User: How does a binder cover a helical surface rich in greasy methionines and aromatic rings while accommodating the charges along its edge? The target is a PqqD family protein.

Target sequence: MSKVVDITDKLNFEESPKLVIRGELYTVNDSAEAMLKMMAYFDDQPTAKTVVEVYEILFSEEDRNRINALKLNFQDLTTIIKAAMDLVRGADDDEESPS

Starting binder: QRERERRRRRRSFFSRRIYRRWKLFILEALREALREMMEANGSDEESEEMERELEREIEELEREEQQ

This is the structural model for those sequences.
């Protein structure tokens, strides 16, 4: 008899947030894995290469291919990464906690 | 009240400090990349406005850290 434990009810299974660009959906990787991968870079001085790594952590290869096909300039890419960053915590724009 | 807030924030199981450092790191990386692009290719009004926006966001996060 093998020990089998079903932990489904102990997990939250929250859906990942999405961005809309020209009517298409792009999923932002807000998983614990994504955060842990990003934390591996905290000791490094951020550079332009760091932006590429952040972009690769936040978006799947499939979604990055679709974004890259839009041939956006760097300002547009910055806007996309910032929007994704703000979604990772779930819009921590201050729910009224302390009062 | 605060315990209910903590439950509503369950998907944010890392501390608020870690999330703030995470965001700050991303914004600083974007700022440095933007500055490198502007040095290499020249700046325009859109790039300069983006840099100012990034600076404002970085300063805001740094102020929040000091609270």
């Amino acid at each position: 008899m093998s020990k089998v434990v079903d932990i489904t009810d102990k997990l939250n299974f929250e859906e990942s947030p999405k961005l809309v660009i020209r009517g298409e959906l792009y999923t932002v990787n807000d998983s614990a894995e994504a955060m842990l991968k990003m934390m591996a870079y905290f000791d490094d001085q951020p550079t332009a290469k760091t932006v590429v790594e952040v972009y690769e952590i936040l978006f799947s290869e499939e979604d990055r291919n679709r974004i890259n096909a839009l041939k956006l300039n760097f300002q547009d890419l910055t806007t996309i990464i910032k929007a994704a960053m703000d979604l990772v915590r779930g819009a921590d724009d201050d729910e009224e906690s302390p009062s | 009240q605060r315990e209910r807030e903590r439950r509503r924030r369950r998907r944010s199981f890392f501390s608020r400090r870690i999330y703030r450092r995470w965001k700050l790191f991303i914004l600083e990386a974007l700022r440095e990349a933007l500055r490198e692009m502007m040095e290499a290719n020249g700046s325009d009004e859109e790039s300069e406005e983006m840099e100012r926006e990034l600076e404002r966001e970085i300063e805001e996060l740094e102020r929040e850290e000091q609270q």

Advisor: It needs nonpolar side chains that fit, with polar groups near water or a partner. All structures and binding effects here are computed estimates, untested by experiment.

User: Binder Leu30 rests against target Val51, Thr78 and Ile81. Tell me plainly whether Leu30Ser helps or harms binding.

Advisor: It harms predicted binding severely, and no reliable bound arrangement emerges. Serine is probably too small and polar for this patch.

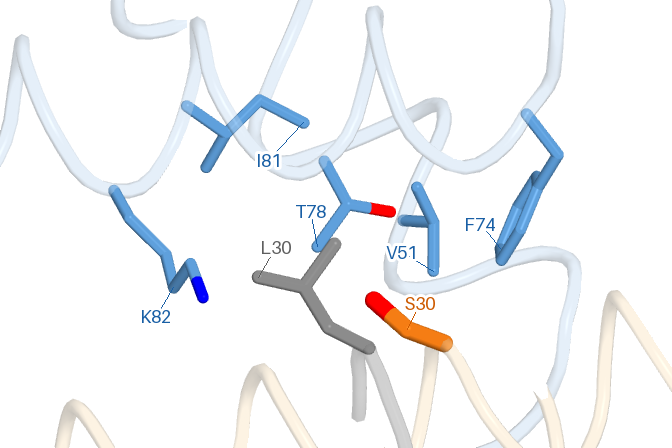
Leu30Ser, with the old side chain gray, the new orange, and target Val51, Phe74, Thr78, Ile81 and Lys82 blue. Dashes in these pictures mark polar contacts in a single prediction; the text counts only contacts that most of the models share.

User: Binder loop residue Arg11 forms a salt bridge with target Glu14. Does Arg11Tyr impair binding?

Advisor: No, predicted binding stays intact. Tyrosine finds no lasting partner, so the bridge seems dispensable. The parent sequence, the best so far, changes only upon improvement.

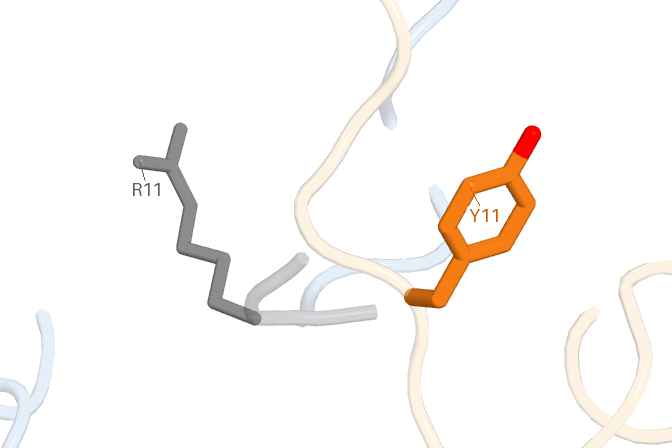
Arg11Tyr, with the old binder overlaid on the new pose.

User: Binder Glu28 grazes target Pro46, and Glu53 pairs with target Lys82. Does the binder attach better after Glu28Arg/Glu53Arg?

Advisor: No, about as before in the model. Arg28 settles against Pro46 and Arg53 loses the pairing, perhaps offset by a new bridge from binder Lys23 to target Asp86.

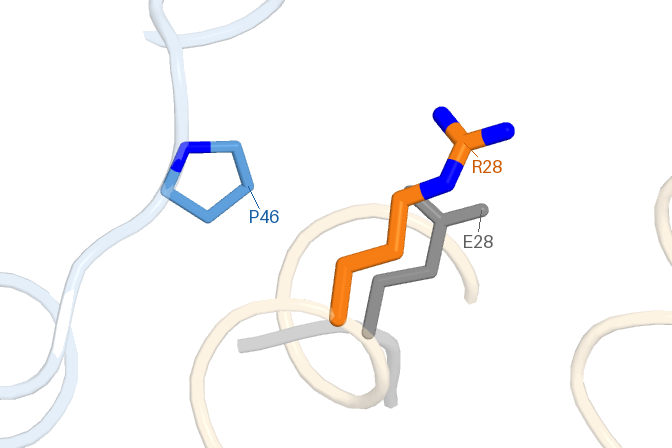
Glu28Arg beside target Pro46.

User: Binder Phe13 touches target Ala32, and Leu27 touches target Met85. Is binding better after Phe13Tyr/Leu27Val, or not?

Advisor: Not better; the prediction is essentially unchanged. Neither replacement holds a contact, suggesting that neither original contact is essential.

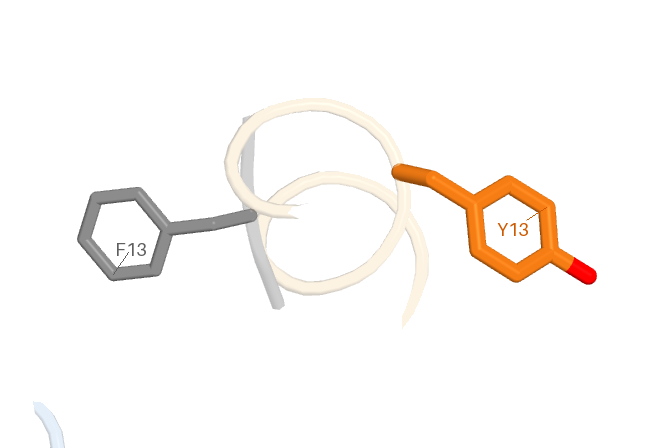
Phe13Tyr, with the old binder overlaid on the new pose.

User: Binder Phe25 meets target Tyr41, Phe42, Pro46 and Thr50, while Leu30 covers the target's Val51 patch. Phe25Tyr/Leu30Lys and the parent sequence bind about equally: true or false?

Advisor: False; this candidate is predicted to bind far worse, with no dependable placement. Burying lysine's charge is the likely problem, though the swaps are not separated.

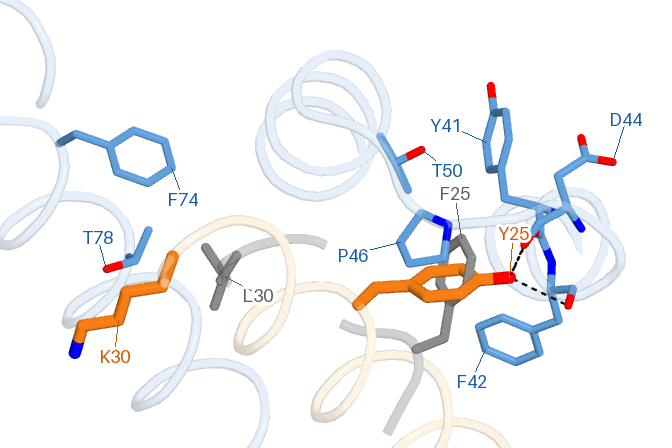
Phe25Tyr/Leu30Lys near target Tyr41, Phe42, Phe74 and Thr78.

User: Met50, in the binder's third helix, lies against target Gln75 and Thr78. Could Met50Leu cost some grip?

Advisor: No, the predicted grip tightens. Leucine keeps both contacts and adds target Phe74, so its branched shape may fit more snugly. The swap enters the parent sequence.

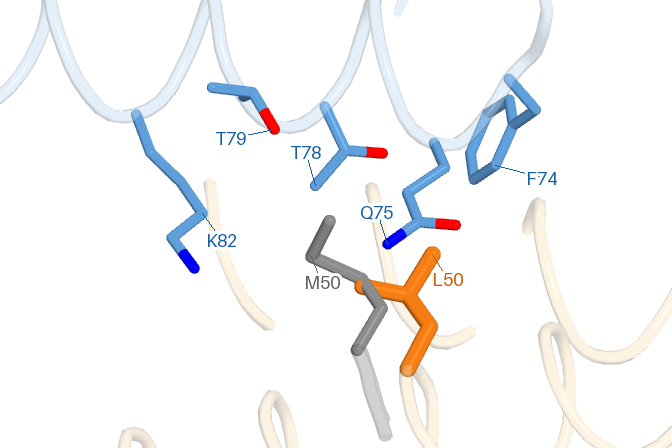
Met50Leu near target Phe74, Gln75 and Thr78.

User: Trp22, in the binder's second helix, spans target Met35, Met38, Phe42, Leu58, Met85 and Val88. Does Trp22Met help or harm?

Advisor: It helps in the model and is kept. Methionine meets target Met35, Met39, Phe42 and Met85. A flexible chain may nestle among these methionines more easily than a broad, rigid ring.

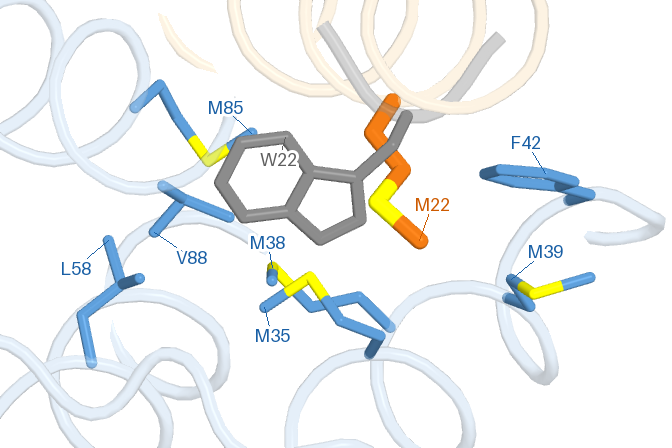
Trp22Met among target Met35, Met38, Met39, Phe42 and Met85.

User: Binder Leu30 now contacts target Val51, Phe74, Thr78 and Ile81, while binder Leu54 brushes Thr78. Does Leu30Ile/Leu54Met impair binding?

Advisor: Yes, predicted binding is impaired. Ile30 misses Ile81, and Met54 only skims target Lys82. Branching nearer the backbone may suit position 30 poorly, although either swap could be responsible.

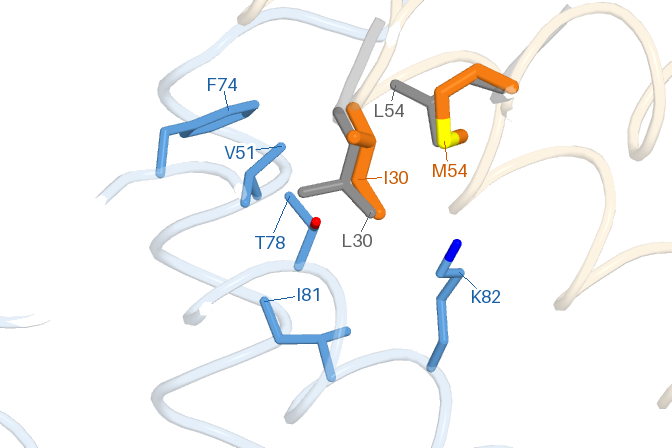
Leu30Ile/Leu54Met near target Val51, Phe74, Thr78, Ile81 and Lys82.

User: Binder Glu53 still pairs with target Lys82. Does Glu53Asp make the binder attach better?

Advisor: No, it is expected to attach about as before. The bridge disappears, presumably because aspartate is shorter, and this pairing again appears to contribute little.

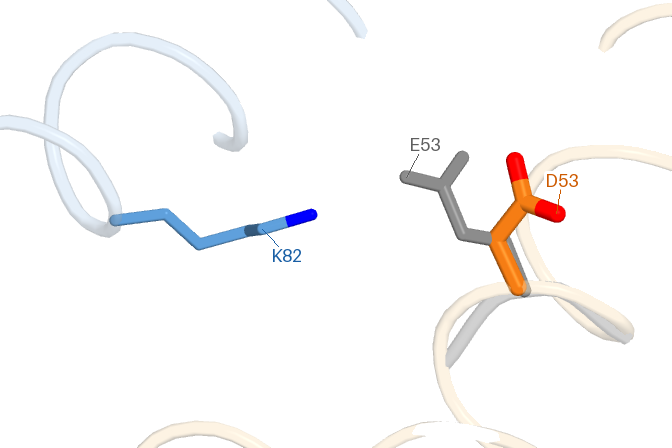
Glu53Asp beside target Lys82.

User: Binder Met37 leans on target Phe74. Is binding better after Met37Tyr, or not?

Advisor: It is predicted to be worse. Tyrosine makes no stable contact, perhaps because its stiff ring cannot bend toward Phe74 as methionine can.

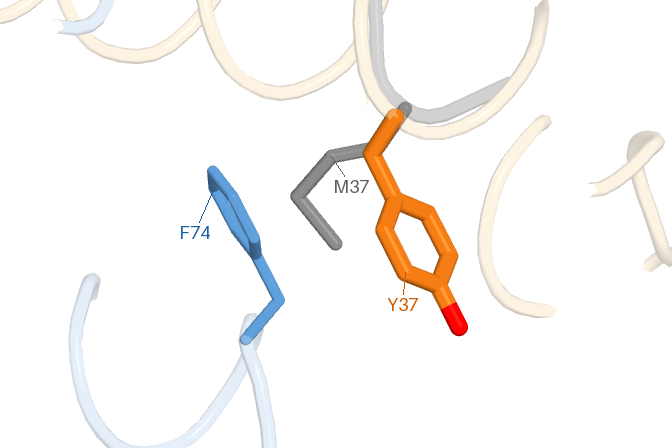
Met37Tyr beside target Phe74.

User: Binder loop residue Phe14 touches target Met35, and helical Ile18 touches target Met39. Phe14Leu/Ile18Thr binds about as well as the parent sequence: true or false?

Advisor: False; modelled binding improves, and both swaps carry forward. Leu14 keeps Met35, while Thr18 keeps Met39 and adds target Phe42. Binder Phe13 gains target Ala32 and Met35, and binder Tyr19 hydrogen-bonds to the target's Met85 backbone. The smaller pair may let this region settle better.

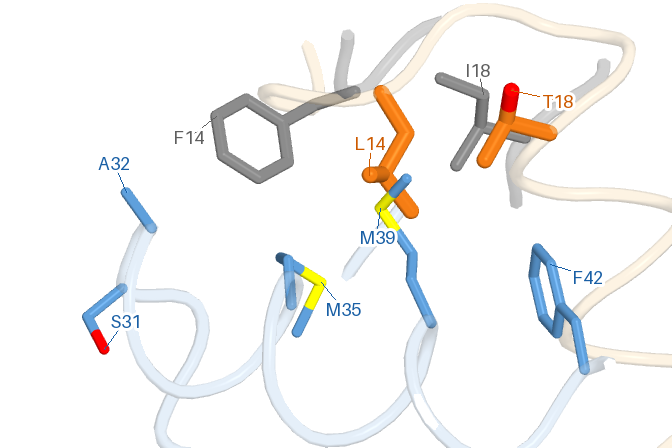
Phe14Leu/Ile18Thr near target Ala32, Met35, Met39 and Phe42.

User: Binder Arg9 has no regular partner, while Ala33 sits against target Ala48 and Phe74. Could Arg9Lys/Ala33Pro loosen the grip?

Advisor: Yes, the predicted grip loosens greatly. Lys9 grazes target Asp92 and Pro33 retains both neighbors, but binder Leu50 loses Phe74. Proline, lacking a backbone hydrogen-bond donor, plausibly distorts the helix, though its effect is not isolated.

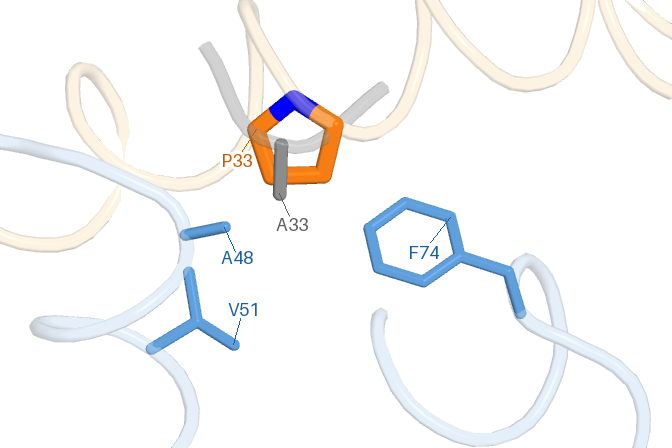
Ala33Pro near target Ala48, Val51 and Phe74.

User: At that same contact with target Ala48 and Phe74, does Ala33Ser alone help or harm?

Advisor: It harms predicted binding. Serine keeps the same neighbors, so contacts do not explain the loss. Removing water from its hydroxyl in a nonpolar spot may be costly.

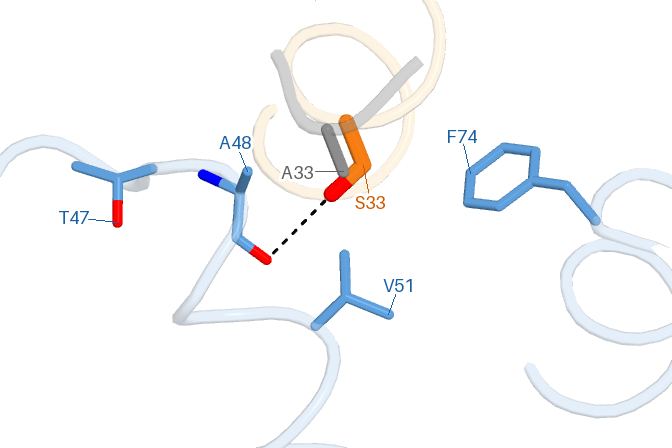
Ala33Ser near target Thr47, Ala48, Val51 and Phe74.

User: Binder Phe25 now covers target Tyr41, Pro46 and Thr50, and binder Glu28 also meets Pro46. Does Phe25Val/Glu28Lys impair binding?

Advisor: No, it improves predicted binding and becomes the parent sequence. Val25 contacts target Tyr41 and Phe42, and Lys28 retains Pro46. Valine may fit those rings more comfortably, or the charge reversal may help; neither swap earns sole credit.

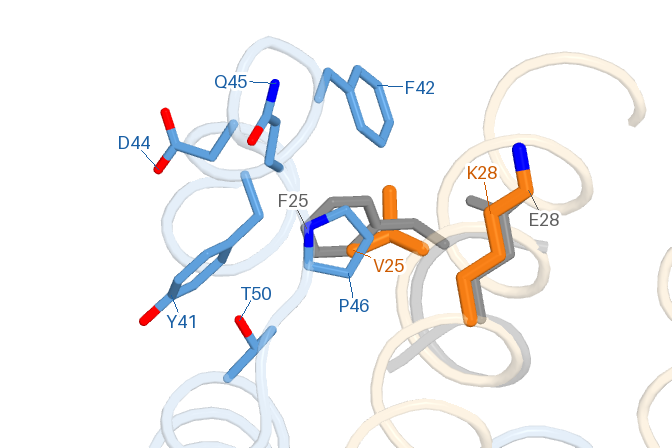
Phe25Val/Glu28Lys near target Tyr41, Phe42, Asp44 and Pro46.

User: Binder Arg10 and Arg20 have no lasting target contacts. Does the binder attach better after Arg10Ile/Arg20Leu?

Advisor: No, about as before by prediction. Ile10 only brushes target Glu14, and Leu20 finds no partner. Nonpolar groups probably add little without a surface to cover.

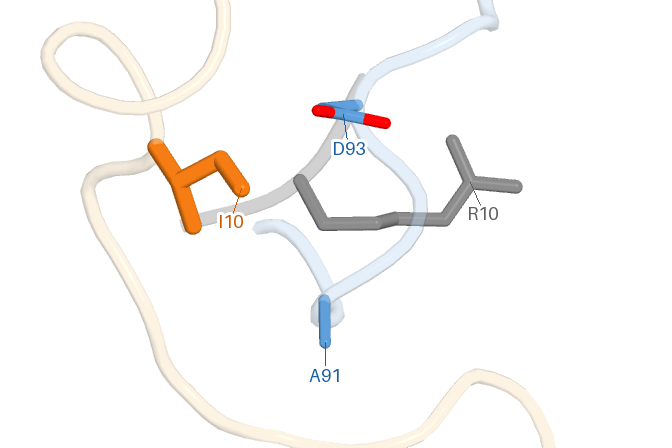
Arg10Ile near target Ala91 and Asp93, with the old binder overlaid on the new pose.

User: Binder Glu53 bridges to target Lys82, and Leu54 skims target Thr78. Is binding better after Glu53Ile/Leu54Ala, or not?

Advisor: It is predicted to be far worse. Neither replacement engages the target, binder Leu27 loses Lys82, and binder Leu50 loses target Phe74. Since other candidates tolerate losing the bridge, Leu54 may brace the binder's helices, though Ile53 could also be at fault.

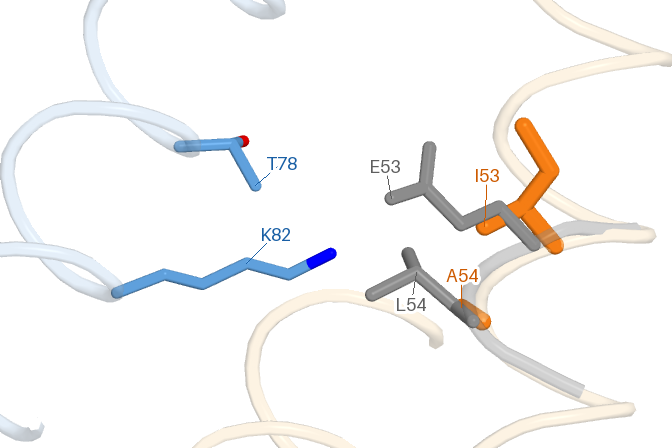
Glu53Ile/Leu54Ala near target Thr78 and Lys82.

User: Which design comes out best, and what does this target want?

Advisor: The best carries Phe14Leu/Ile18Thr/Trp22Met/Phe25Val/Glu28Lys/Met50Leu and is predicted to bind far better than the start, with a confidently modelled interface.

Final binder: QRERERRRRRRSFLSRRTYRRMKLVILKALREALREMMEANGSDEESEELERELEREIEELEREEQQ

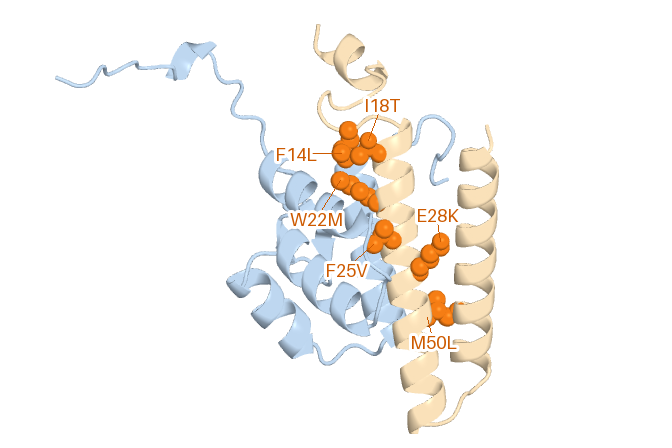
The final complex, with the target pale blue, the binder pale orange and changed side chains as orange spheres.

The predictions favor a largely nonpolar face on the binder's second helix, where fit matters more than bulk. Toward target Met35, Met39, Tyr41 and Phe42, they prefer flexible methionine at binder position 22, along with the pairs Leu14 with Thr18 and Val25 with Lys28. Around target Phe74, they favor leucine at binder positions 30 and 50, small alanine at 33 and methionine at 37. Binder Leu54 is best retained, possibly as a support.

They disfavor polar or charged residues at 30, serine or proline at 33, tyrosine at 37, and Ile53 combined with Ala54. The salt bridges from binder positions 11 and 53 appear optional.